Scientist: The target is an Hpt domain-containing protein from an unclassified Caulobacter: MSELEDRFEALKRRFAARCAEDLPVIERALADPKAVSAEDLRFVVHRLSGAAGTFGFAELSAAAGEADDLLVADKSVPPDVLGRVAELTGAVMRDFGT

The starting binder is a nanobody: EVQLVESGGGLVQTGGSLRLSCTASGSLFSFLVIGWYRQVPGTQYELVAGIGFLGGTFYEDSVKGRFTISRDNAKNTLYLQMNSLKPEDTGMYYCAGFLLITREWSWGQGTQVTVSS

Predicted starting complex, target first:
């Protein structure tokens, strides 16, 4: 049990570390929508939504999922949605990673 | 609401350097995703460099290695160090940011950068 809990926390910390790579992509898309392709942005938010849900970050999973749904529907992601994803991604990094 | 004020523009020769500053009013600077945008007359705005609220930076390809963006949250100030300037860097430079907690944009008035050949 202790060993299983340690493995889960290690995976959670690795997720937080990947958030550090994802956050600048999301922020660039917010700051300059043309600089990040829909395909690249979709890959990031789709991965975030799934992984965040796995690790219990429900609000991030939902916000990233909203962005993913818009991109699947061939729509732009509004700044308030991207901003929410960025804010919540940053919170994960602050709380569980570097 | 955040007010942004740019300074540091001017006339320089090709190969020269300038440092732009952008000072924010109030206590909300640290919640901004903020950057520098430029416009050559008759063109659209383009992002030159940006920096996230946790310090992640991003740059337009044409300025990578020459420009450095930084922020000092204690001084509510955004900087752009511009080295190895080229005539194509000429334009009006704007400080602009998105405040994550209110989801609102703020723009400065701009500062002119002119690079002569």
């Amino acid at each position: 049990m202790s060993e299983l809990e340690d493995r889960f926390e290690a995976l959670k910390r690795r997720f937080a570390a990947r958030c550090a790579e994802d956050l600048p992509v999301i922020e660039r898309a917010l700051a300059d929508p043309k600089a990040v392709s829909a395909e690249d942005l979709r890959f990031v938010v789709h991965r975030l939504s799934g992984a965040a849900g796995t690790f219990g970050f429900a609000e991030l999973s939902a916000a990233a999922g909203e962005a993913d749904d818009l991109l699947v529907a061939d729509k732009s992601v509004p700044p308030d949605v991207l901003g929410r994803v960025a804010e919540l991604t940053g919170a994960v990094m602050r709380d569980f990673g570097t | 609401e955040v007010q942004l004020v740019e300074s540091g523009g001017g006339l320089v020769q090709t190969g020269g350097s300038l440092r732009l500053s952008c000072t924010a009013s109030g206590s909300l600077f640290s919640f901004l995703v903020i950057g520098w945008y430029r416009q050559v007359p008759g063109t659209q705005y383009e992002l030159v460099a940006g920096i996230g609220f946790l310090g992640g930076t991003f740059y337009e390809d044409s300025v990578k290695g020459r420009f450095t963006i930084s922020r000092d949250n204690a001084k509510n100030t955004l900087y752009l160090q511009m080295n190895s300037l080229k005539p194509e860097d000429t334009g009006m430079y704007y400080c602009a940011g998105f405040l994550l907690i209110t989801r609102e944009w703020s723009w400065g008035q701009g500062t002119q950068v002119t690079v002569s050949s």

How does it sit on the target?

Colleague: All structures and binding outcomes here are computed, not measured. Numbering is sequential along each chain, not by an antibody scheme.

The site is mostly helical. In CDR1, V33 rests against target E27 and L30. In CDR2, F53, L54 and F58 cover a surface that includes target L23, E27, R28 and M93, while the backbones of F53 and Y59 hydrogen-bond to target E27 and R28, respectively. In CDR3, F98, L100 and R103 reach target L30, P79, D80, G83 and E87. Framework Y37 hydrogen-bonds to the backbone of target A31, and framework L47 touches target D32.

Scientist: Binder R103 lies against target D80. In the model, does R103K tighten or loosen the complex?

Colleague: It tightens the modelled complex and becomes the incumbent, the design that further changes build on. K103 still touches target D80. Binder L32 gains target L30, G83 and A86, while binder F53 leaves target G90 and binder L100 leaves target G83. Lysine's smaller charged tip may let the loops settle differently.

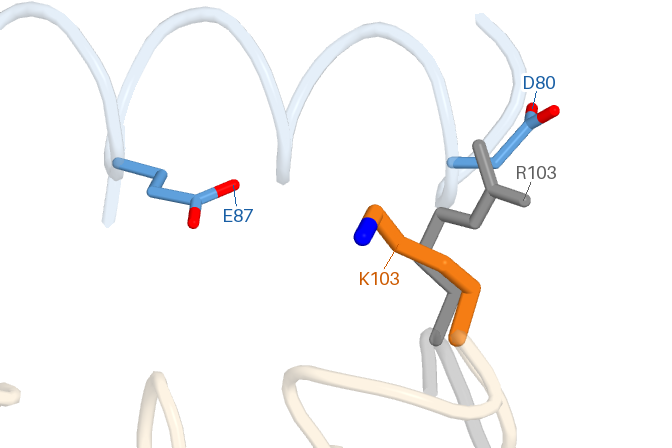
R103K near target D80 and E87, with the old side chain gray, the new one orange and target residues blue. Each close-up shows one of several predicted models, with close polar atoms joined by dashes; some don't hold up in repeat predictions, and the text doesn't count them.

Scientist: Binder V33 now touches target L30. Does V33I retain, exceed or fall short of the incumbent's binding?

Colleague: It is predicted to fall far short, so valine stays. No reliable binding arrangement emerges, leaving no contacts to explain the cost of one extra carbon.

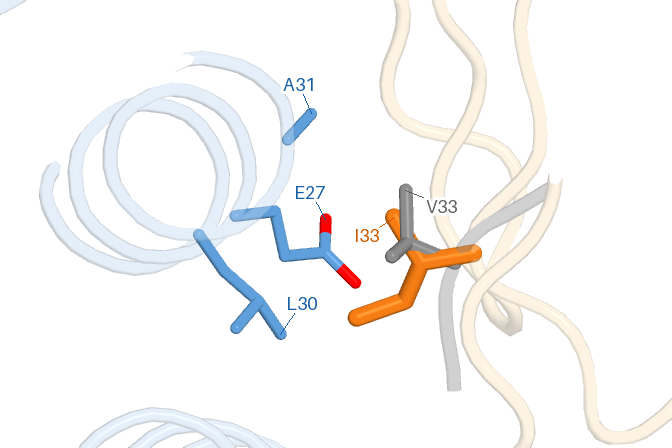
V33I with target E27, L30 and A31.

Scientist: Binder G56, in CDR2, has no consistent target contact. How does G56A compare with the incumbent in affinity?

Colleague: It outperforms it in the prediction and is carried forward. Binder A56 and F58 both pick up target P24, though F58 loses target A31. The added methyl probably gives the proline ring a small nonpolar partner.

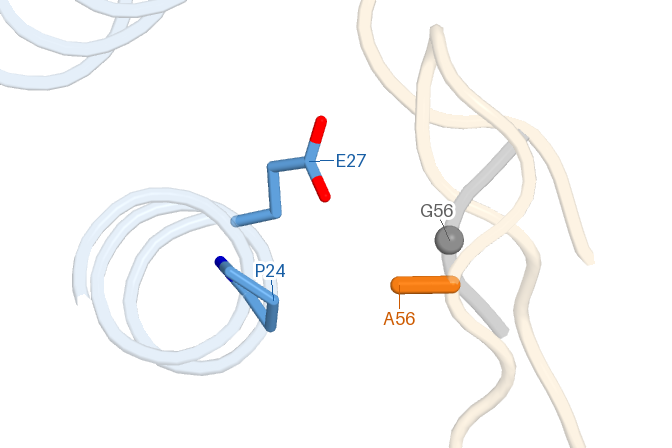
G56A with target P24 and E27.

Scientist: Binder F53 hydrogen-bonds to target E27 through its backbone. Is F53G predicted to bind more strongly?

Colleague: No, it is predicted to bind far more weakly, and it is dropped. The model cannot place it with confidence. Although the bond uses the backbone, the side chain may help hold the loop in shape, which flexible glycine would do poorly.

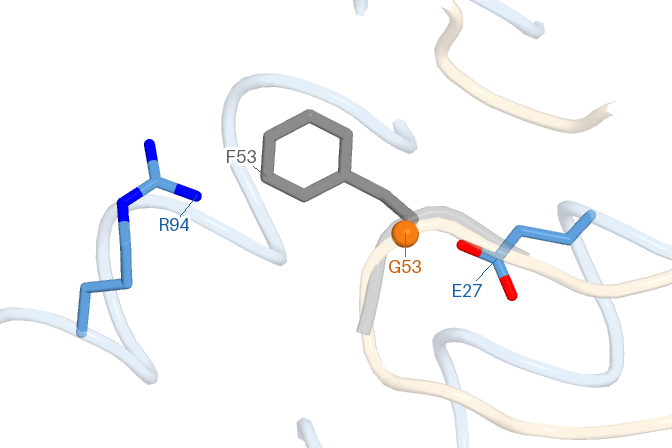
F53G laid onto the earlier design's pose, with target E27 and R94.

Scientist: Binder F58 covers target P24, E27 and R28, and binder L100 touches target E87. True or false: F58I+L100N would favor binding.

Colleague: False; it is predicted to disfavor binding heavily, and neither change is kept. The candidate's placement is uncertain. Losing a flat aromatic face could matter, as could swapping leucine for a polar amide, but this pair cannot separate the two.

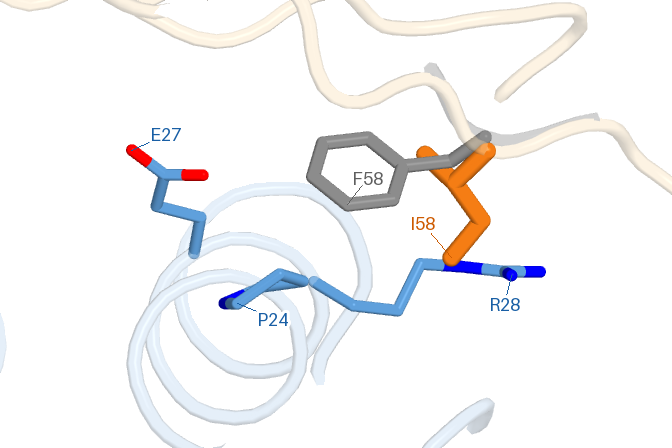
F58I laid onto the earlier design's pose, with target P24, E27 and R28.

Scientist: Back at binder F53, with its backbone bond to target E27, what's the likely effect of F53Y?

Colleague: A large predicted loss in binding, so phenylalanine stays. There is no dependable complex to inspect. Taken with glycine, this suggests the position needs a ring but has trouble accommodating an added hydroxyl.

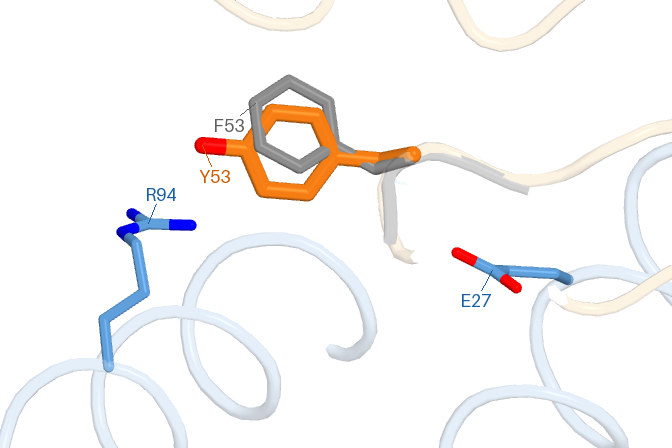
F53Y laid onto the earlier design's pose, with target E27 and R94.

Scientist: Binder V33 currently touches target L30 and A31. Does V33K tighten or loosen the modelled complex?

Colleague: It loosens it greatly in the model, and the incumbent stands. No clear docking emerges. A long, charged side chain probably suits this close, partly nonpolar spot poorly, even with target E27 nearby.

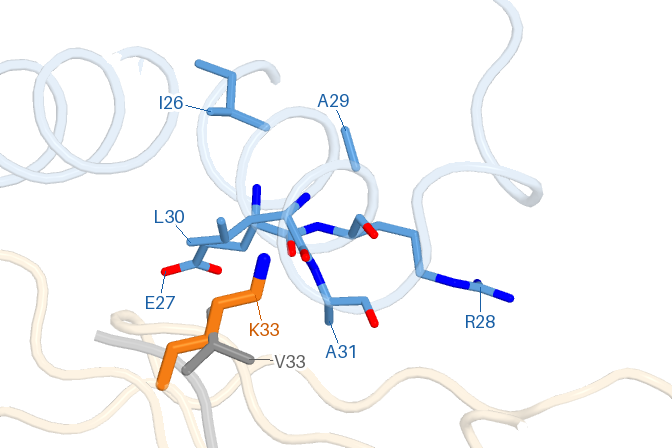
V33K laid onto the earlier design's pose, with target I26 through A31.

Scientist: In CDR2, L54 touches target L23 and M93, while T57 has no lasting target contact. Does L54M+T57L retain, exceed or fall short of the incumbent's binding?

Colleague: It exceeds it in the prediction, and both changes join the incumbent. M54 keeps target L23 and M93 and adds R94, while binder L57 still has no steady partner. Methionine's longer, flexible chain may reach farther along the helix, but neither change is tested alone, so the credit stays with the pair.

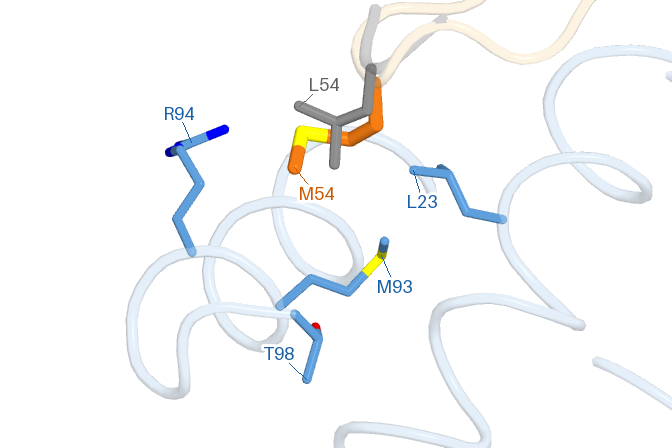
L54M with target L23, M93, R94 and T98.

Scientist: Binder I101, in CDR3, makes no regular target contact. How does I101K compare in affinity?

Colleague: Its predicted affinity closely matches the incumbent's, and it is not adopted. Lysine makes no regular contact either, which probably explains the tolerance.

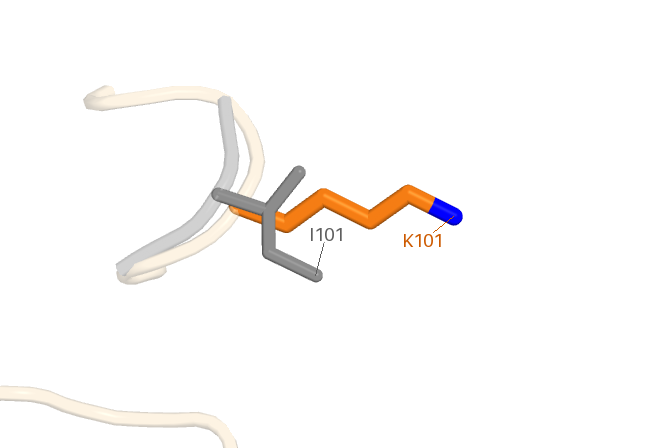
I101K, with no target residue close enough to be drawn.

Scientist: In this incumbent, V33 rests on target E27. Is V33I predicted to bind more strongly in this setting?

Colleague: No, the prediction is weaker binding, though the drop is smaller than before. Valine stays. I33 keeps target E27, and binder F53 gains packing against target L23, E27 and A86. However, binder L32 loses target G83 and A86, and W105 in CDR3 loses target L30. The extra bulk may unseat neighbouring side chains.

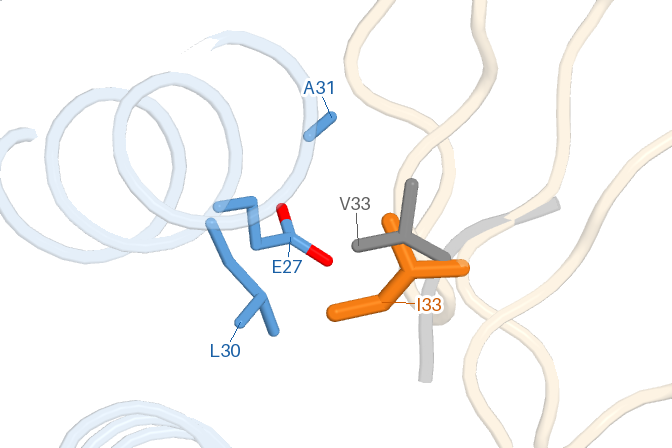
V33I with target E27, L30 and A31.

Scientist: Binder G52, in CDR2, only grazes target E27. True or false: G52S would favor binding.

Colleague: False; computed binding is far worse, and glycine stays. Serine touches and hydrogen-bonds to target E27, but binder F53 loses its backbone bond to that residue. Binder A56 also leaves target P24, and binder L47 leaves target R28. The new bond seems to come at the expense of the surrounding fit.

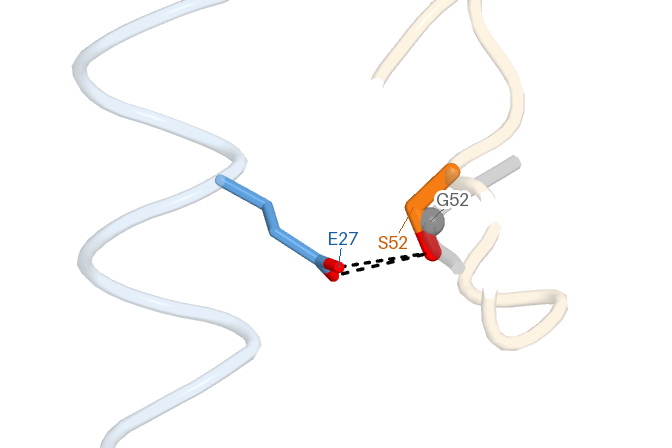
G52S with target E27.

Scientist: Binder L100 lies against target E87. What's the likely effect of L100K?

Colleague: A large loss in predicted binding, so leucine stays. The model finds no convincing placement. Leucine may be using the nonpolar stem of that glutamate, in which case an opposite charge need not be a good substitute.

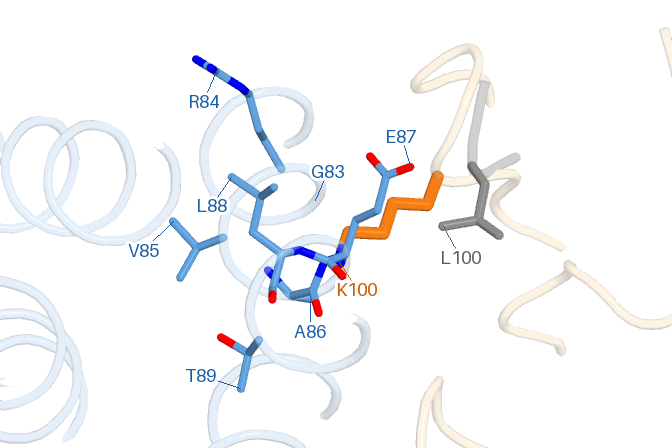
L100K laid onto the earlier design's pose, with target G83 through T89.

Scientist: Binder F58 spans target P24, E27 and R28. In the model, does F58H tighten or loosen the complex?

Colleague: It loosens the modelled complex greatly and is discarded. How this candidate would sit is unresolved. Histidine is smaller and more polar, so it probably covers the proline and the stems of the charged residues less well.

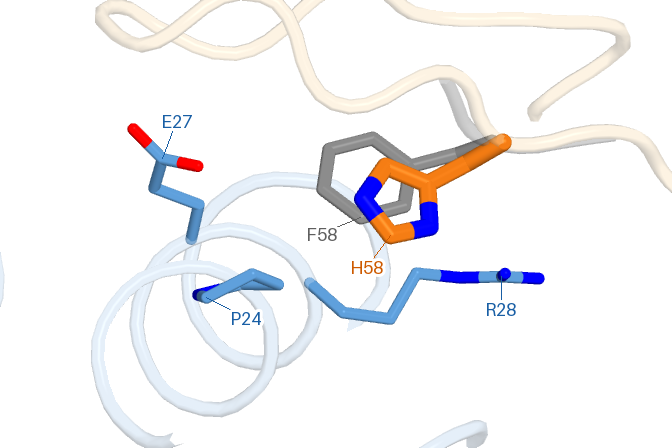
F58H laid onto the earlier design's pose, with target P24, E27 and R28.

Scientist: Binder L32, in CDR1, touches target L30, G83 and A86. Does L32D retain, exceed or fall short of the incumbent's binding?

Colleague: It is expected to fall far short, and leucine remains. Aspartate gives up those contacts and sits near the negative charge of target E27, while binder L47 loses target R28. Lost nonpolar packing and charge repulsion probably both contribute.

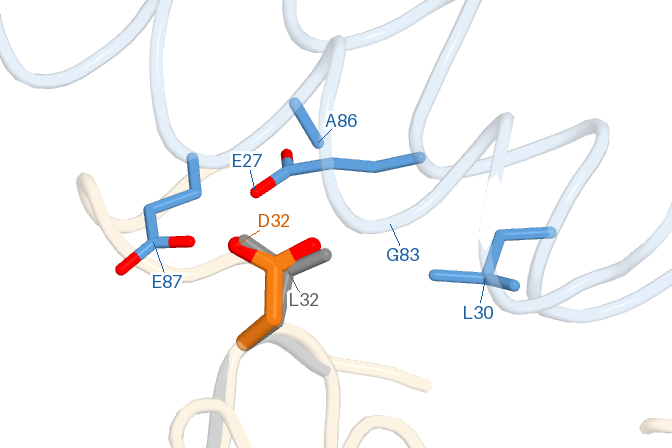
L32D with target E27, L30, G83, A86 and E87.

Scientist: Returning to binder G52, which just brushes target E27, how does G52A compare in affinity?

Colleague: Its predicted affinity falls far below the incumbent's, so it is not kept. Alanine presses against target E27 and the binder shifts, separating its L47, M54 and A56 from target R28, M93 and P24, respectively. Together with serine, this suggests there is no room for even a small side chain.

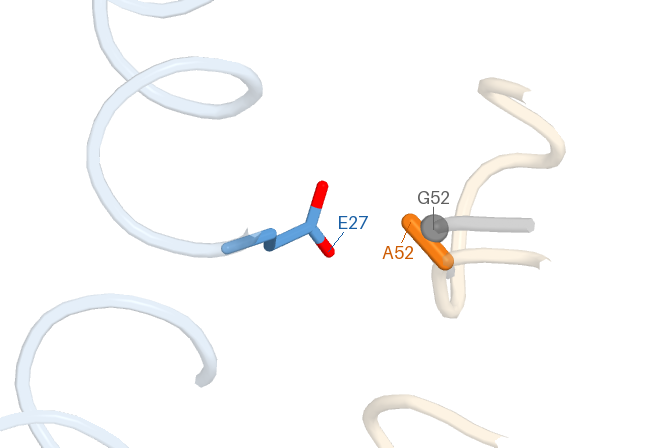
G52A with target E27.

Scientist: Binder L32 still meets target L30, G83 and A86. Is L32I predicted to bind more strongly?

Colleague: No, predicted binding is comparable, and the incumbent stands. I32 keeps only target G83, while binder V33 trades target E27 for L30 and A31. That neighbouring adjustment may make up for the lost packing.

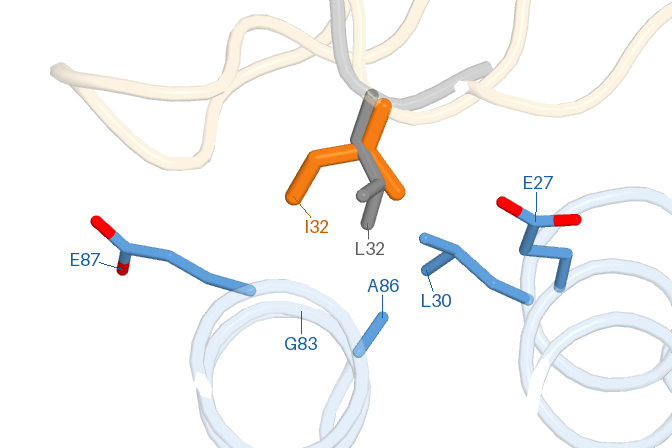
L32I with target E27, L30, G83, A86 and E87.

Scientist: Which design is best overall?

Colleague: The one carrying L54M+G56A+T57L+R103K, which has a confidently modelled interface and far better predicted binding than the start: EVQLVESGGGLVQTGGSLRLSCTASGSLFSFLVIGWYRQVPGTQYELVAGIGFMGALFYEDSVKGRFTISRDNAKNTLYLQMNSLKPEDTGMYYCAGFLLITKEWSWGQGTQVTVSS

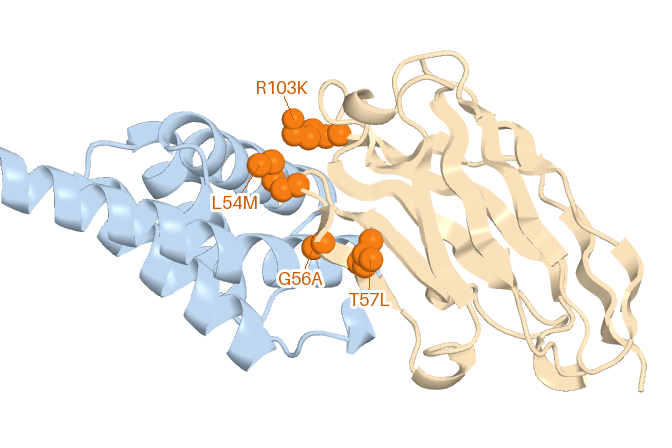
The whole final complex, with the target pale blue, the binder pale orange and side chains that differ from the start as orange spheres.

Scientist: What does this target want from a binder?

Colleague: The predictions favor a close, largely nonpolar fit around target E27. On the binder, that means valine at 33, glycine at 52, and phenylalanines at 53 and 58, with the backbone of 53 bonded to that glutamate. They also favor leucine or isoleucine at 32, alanine at 56, leucine at 100, and M54 with L57 as a pair.

Lysine is preferred to arginine at binder 103, where in the final model it touches target D80, G83 and R84 and forms a salt bridge with target E87. Binder Y37, L47, F98 and W105 also make contact, but alternatives there are untested.

The predictions argue against adding bulk at binder 33 or 52, removing or hydroxylating the ring at 53, histidine at 58, a negative charge at 32, and lysine at 100.